# Stepwise changes to a nanobody against L-ornithine N(alpha)-acyltransferase

Target, L-ornithine N(alpha)-acyltransferase from Pseudomonadota: MAIAEDINFSSLNLRTGNLEVRLAENNLEIDAAQALRYKIFFEEMDAIPNKNQKRLKRDIDLYDPYFDHILVIDHDIRGPFRNKVVGTYRLNRGITKTKKNFFYTASEFNIEKLLNFSGEILELGRSCVSQKHRNGKTMQLLWNFIALYVIKNNIKIMFGCASFPGINAKKHIMALKYLQEKYLAPLEMRPFALNEKKVCLEKISSSSSNLDNFKKFLGLIPPLIKGYIRLGAYVGEGAVIDHEFNTIDVCIVLPTKKVASRYMEHYDRK

Starting nanobody, numbered sequentially rather than by an antibody scheme: QVQLQESGGGLVQPGGSLRLSCAASGTTFSTTAAGWYRQAPGKERELVASINKYGSAGYAESVEGRFTISRDNVKNTLYLQMNSLKPEDTAMYYCRDGRTGSWGQGTQVTVSS

All structures and effects on binding described here were computed, not measured.

Step 1. Binder Gly101, in CDR3, was changed to Leu, and computed binding stayed about the same. The glycine had made no steady contact, and the leucine only grazed target Thr96, while binder Arg96 lost its packing against target Phe102. The added bulk apparently found little to rest on. The starting design remained the parent sequence.

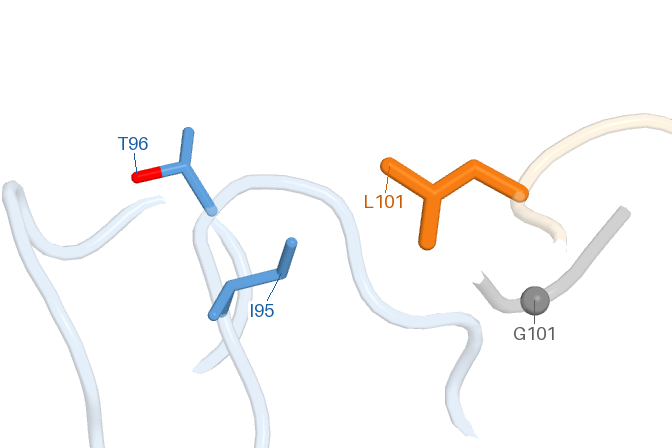
Binder Gly101 to Leu beside target Ile95 and Thr96, with the old side chain gray, the new one orange and target residues blue. In every panel, a dashed line is a polar contact in that particular model; the text goes by what most predictions agree on, which may be fewer bonds.

Step 2. With Gly58 to Leu and Tyr59 to Ser in CDR2, and Thr100 to Tyr in CDR3, the modelled interface improved. Gly58 had only brushed target Leu62 and Pro65, whereas Leu58 packed against both and against Ile60. Binder position 59 stayed in light contact with target Leu62, Tyr100 just reached target Ile95 and Thr98, and binder Tyr37 lost its packing on target Asn101. Covering the nonpolar patch with leucine was the likeliest source of the gain, although the changes were not separated. This variant became the parent sequence.

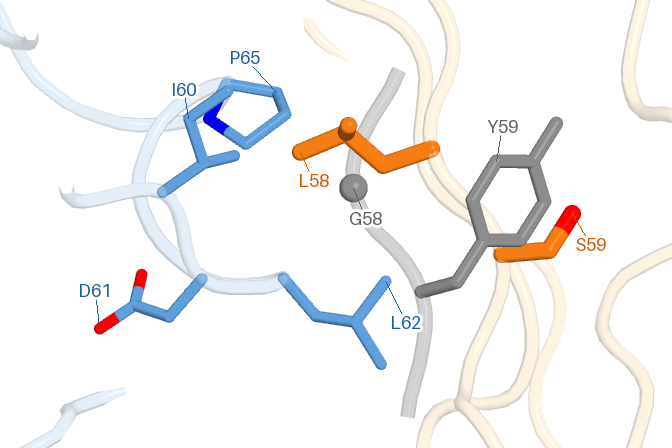
Gly58 to Leu and Tyr59 to Ser, with target Ile60, Asp61, Leu62 and Pro65.

Step 3. Ile51 to Phe and Tyr54 to Leu, both in CDR2, sent computed binding sharply down. Tyr54 had packed against target Glu25, Asn26, Asn27 and Ile30, hydrogen-bonding to the Glu25 backbone and, through its own backbone, to Asn27. Leu54 kept only the packing on Glu25 and Asn26, and Phe51 lost a light contact with target Pro65. The hydrogen bond from the binder Gly35 backbone to target Tyr66 also disappeared, and new contacts from binder Tyr37, Arg96 and Arg99 did not compensate. Losing the broad aromatic ring may have mattered most, though Phe51 could have contributed. Neither change was kept.

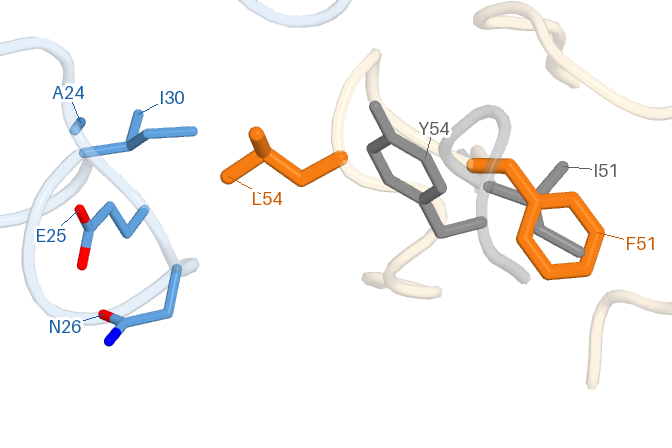
Tyr54 to Leu and Ile51 to Phe near target Glu25, Asn26 and Ile30, with the old binder laid onto the new pose.

Step 4. A variant carrying Ser50 to Asn and Ser56 to Asp in CDR2 was predicted to bind far worse, and it could not be placed reliably on the target. In the parent sequence, Ser50 hydrogen-bonded to the backbone of target Leu62 and packed on Pro65, while Ser56 lay at the edge of target Asn27. Asparagine may have been too large for the close fit at position 50, but the new charge at 56 could not be excluded. Both serines were retained.

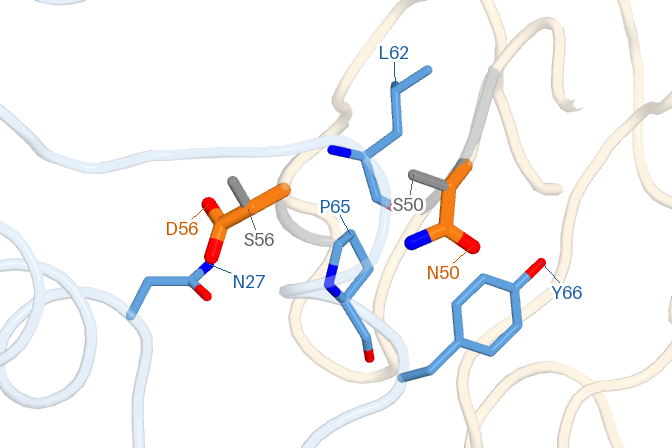
Ser50 to Asn and Ser56 to Asp, laid onto the earlier design's pose, with target Asn27, Leu62, Pro65 and Tyr66.

Step 5. Leu58 to Phe together with Tyr100 to Gly left computed binding essentially level. The phenylalanine still packed on target Ile60 and Leu62, exchanging Pro65 for Asp61, and Gly100 still grazed target Thr98. Binder Leu47 gained packing on target Tyr63, while binder Glu64 lost a hydrogen bond to target Asn52. The patch seemed to accept another hydrophobic shape, and the ring at binder position 100 appeared dispensable in this pairing. The parent sequence stood.

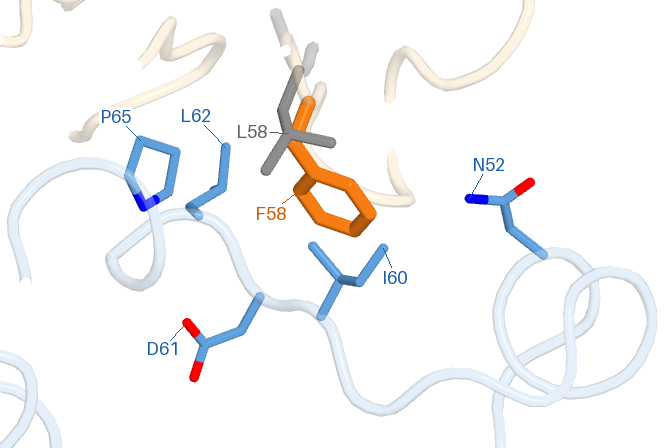
Leu58 to Phe, with target Ile60, Asp61, Leu62 and Pro65.

Step 6. After Tyr54 to Arg and Leu58 to Gln, the modelled interface deteriorated severely, with no dependable binding orientation. The changes replaced both the ring lying against target Glu25 through Ile30 and the leucine covering target Ile60, Leu62 and Pro65. Flexible polar side chains were plausibly poor substitutes, although the loss could not be divided between them. The pair was dropped.

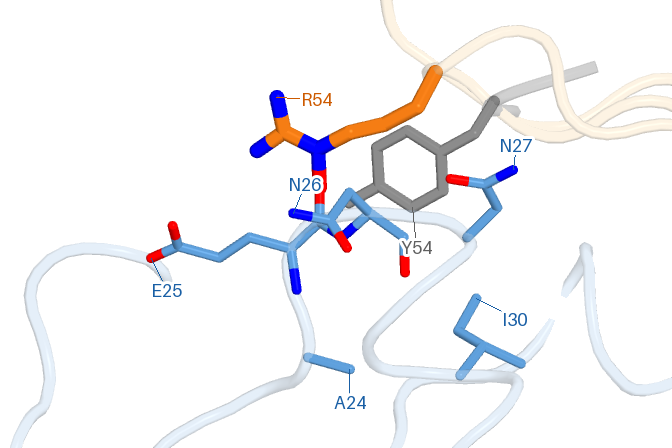
Tyr54 to Arg, with target Glu25, Asn26, Asn27 and Ile30.

Step 7. Leu58 to Asp, made alone, gave a design predicted to bind much more weakly. No trustworthy complex emerged. Aspartate resembles leucine in size and branching, so charge was the probable cause: a carboxylate would be costly to bury against target Ile60, Leu62 and Pro65, and might be repelled by target Asp61. Leu58 stayed.

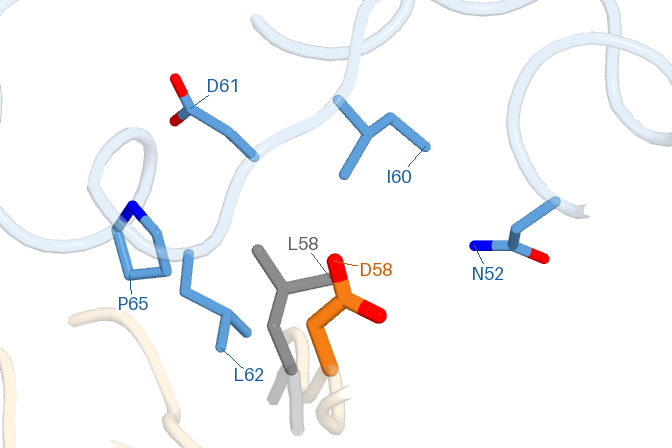
Leu58 to Asp, with target Ile60, Asp61, Leu62 and Pro65.

Step 8. Changing Gly55 to Ser in CDR2 made no appreciable difference to predicted binding. Either residue only skimmed target Asn27, suggesting room for a small side chain but no partner for it. The hydrogen bond between binder Glu64 and target Asn52 was again lost without evident cost. The change was not carried forward.

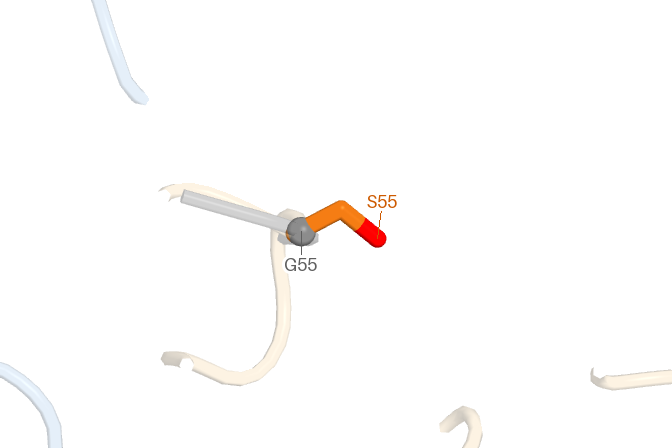
Close-up of Gly55 to Ser, with no target residue near enough to be drawn.

Step 9. Ile51 to Arg, Tyr54 to Phe and, in CDR3, Arg96 to Glu were combined, and computed binding held roughly steady. Phe54 lacked the hydroxyl and lost the hydrogen bond to the target Glu25 backbone. It still packed on target Glu25, Asn26 and Ile30 and kept its backbone bond to Asn27. Arg51, like isoleucine, only brushed target Pro65. Binder position 96 moved from packing on target Phe102 to packing and hydrogen-bonding with Tyr66. The ring at 54 thus seemed more important than its hydroxyl, though Glu96 might have masked a loss. The parent sequence was unchanged.

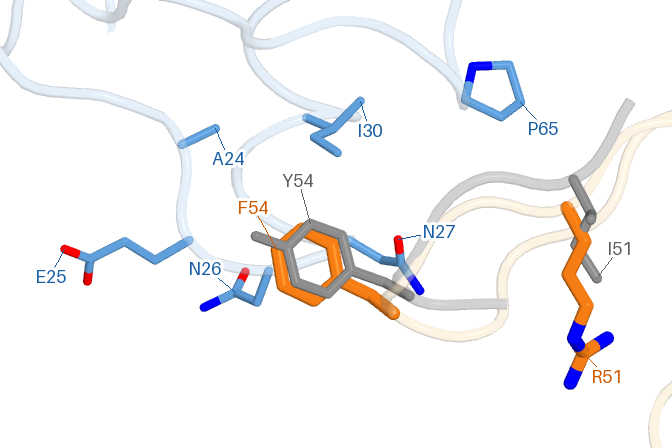
Tyr54 to Phe and Ile51 to Arg, with target Glu25, Asn26, Asn27, Ile30 and Pro65.

Step 10. Three CDR2 changes, Asn52 to Leu, Tyr54 to Phe and Leu58 to Gln, drove computed binding far down and left the pose uncertain. Binder Asn52 had packed on target Pro65 and made a hydrogen bond to target Asn27 that a leucine side chain cannot form. Gln58 offered a polar amide to the nonpolar patch. Since Phe54 had been tolerated in step 9, the other two were the likelier causes. None was adopted.

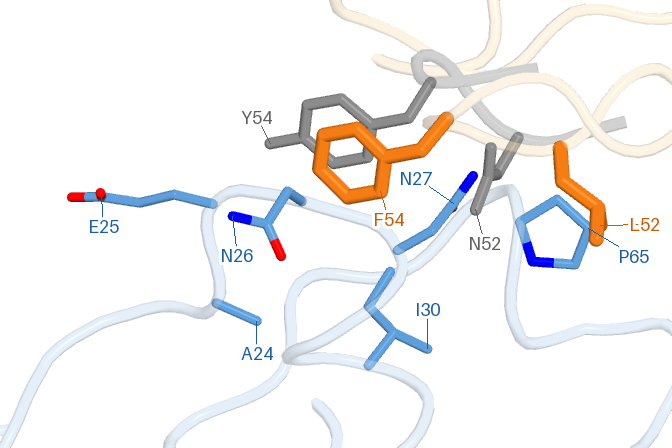
Tyr54 to Phe and Asn52 to Leu, with target Glu25, Asn26, Asn27, Ile30 and Pro65.

Step 11. Ser50 to Asp with Ser56 to Ala was predicted to bind much worse, and no credible arrangement was found. Alanine was a mild change at a marginal contact, whereas aspartate brought bulk and charge to where serine had bonded to the target Leu62 backbone. Taken with step 4, this suggested that position 50 needed a small residue, although it was never changed alone. The variant was set aside.

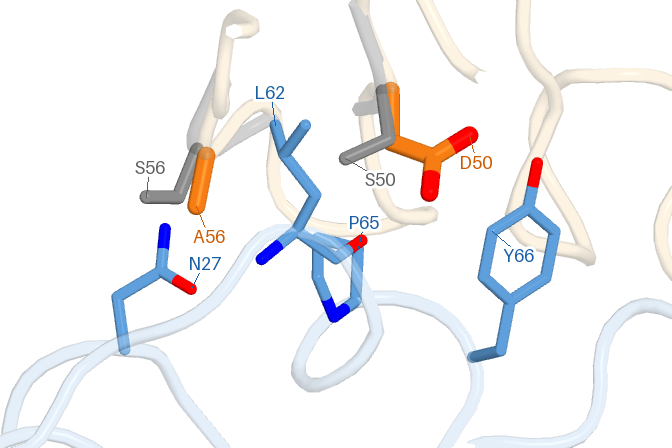
Ser50 to Asp and Ser56 to Ala, laid onto the earlier design's pose, with target Asn27, Leu62, Pro65 and Tyr66.

Step 12. The single change Arg96 to Gln raised computed binding. Glutamine packed on target Phe102 as arginine had, and framework Tyr37 of the binder regained its packing on target Asn101. A shorter side chain without positive charge may have sat more comfortably here, near target Lys100. This design became the parent sequence.

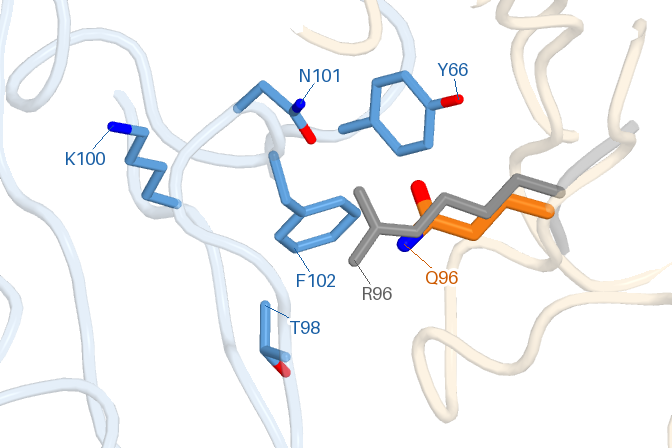
Arg96 to Gln, with target Tyr66, Lys100, Asn101 and Phe102.

Step 13. When Tyr54 to Gln was paired with Leu58 to Gly, the modelled interface deteriorated greatly, and the binder's placement became unreliable. The changes removed the ring beside target Glu25 through Ile30 and the side chain covering Ile60, Leu62 and Pro65. The starting design had managed with Gly58, which pointed to Gln54 or to the double loss. Both changes were discarded.

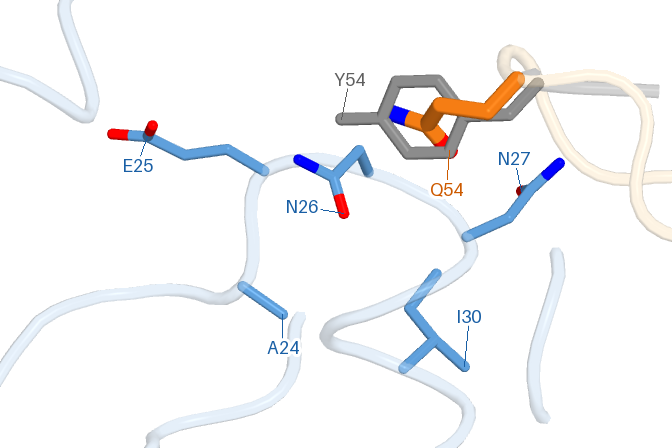
Tyr54 to Gln, with target Glu25, Asn26, Asn27 and Ile30.

Step 14. With Ser56 to Leu and Leu58 to Ile, the nanobody was predicted to bind more tightly. Ile58 kept the packing on target Ile60, Leu62 and Pro65 and added Asp61. Leu56 lightly touched target Pro65 as well as Asn27. A salt bridge between binder Lys53 and target Asp68 was lost. Wider nonpolar coverage may have outweighed that loss, but neither change could be credited alone. Both entered the parent sequence.

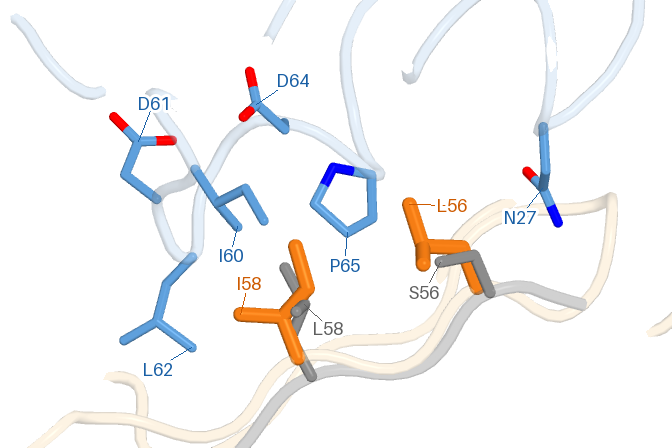
Leu58 to Ile and Ser56 to Leu, with target Asn27, Ile60, Asp61, Leu62 and Pro65.

Step 15. Arg99 to Gly in CDR3 lowered computed binding. The arginine had made only glancing contact with target Ala4, Asp6 and Ile95, and glycine made no steady contact. Such light contacts did not readily explain the drop; lost attraction to Asp6 or a more flexible loop might have contributed. Arg99 was retained.

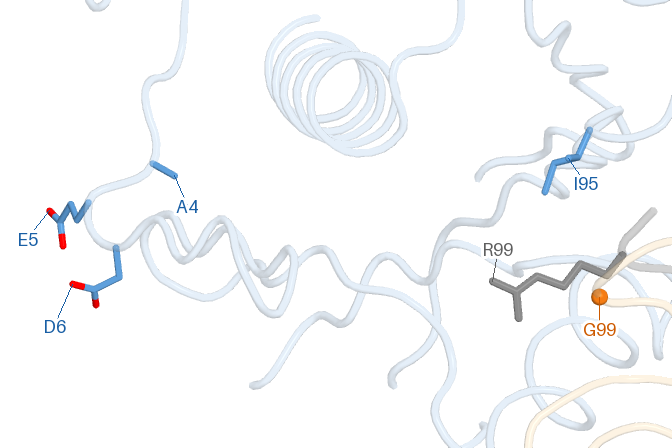
Arg99 to Gly, with target Ala4, Glu5, Asp6 and Ile95.

The best design came from step 14. Relative to the start it carried Ser56 to Leu, Gly58 to Ile, Tyr59 to Ser, Arg96 to Gln and Thr100 to Tyr. It was predicted to bind far better than the starting design, with a confidently modelled interface.

Final sequence: QVQLQESGGGLVQPGGSLRLSCAASGTTFSTTAAGWYRQAPGKERELVASINKYGLAISAESVEGRFTISRDNVKNTLYLQMNSLKPEDTAMYYCQDGRYGSWGQGTQVTVSS

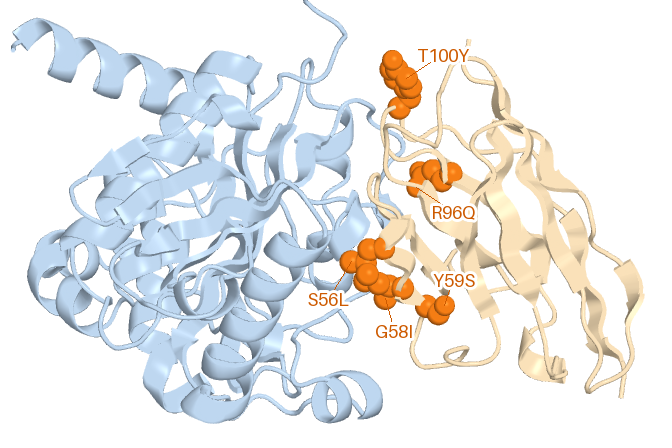
The whole final complex, with the target pale blue, the binder pale orange and side chains differing from the start as orange spheres.

The predictions favored an interface centered on CDR2. Binder position 58 preferred a hydrophobic side chain against target Ile60, Leu62 and Pro65, and position 54 an aromatic ring against target Glu25 through Ile30. The best designs kept binder Ser50 and Asn52, hydrogen-bonded to the target Leu62 backbone and Asn27 respectively. In CDR3, glutamine was favored over arginine at 96, and arginine over glycine at 99.

Unchanged binder residues supported these positions in the final model. Ala33 and the Gly35 backbone met target Tyr66, Leu47 packed on target Leu62 and Tyr63, Tyr37 and the Arg45 backbone engaged target Asn101, and Glu44 formed a salt bridge with target Lys100.

The predictions argued most directly against a negative charge at binder position 58. From combined changes only, they also disfavored glutamine at 58, non-aromatic residues at 54, larger residues at 50 and leucine at 52.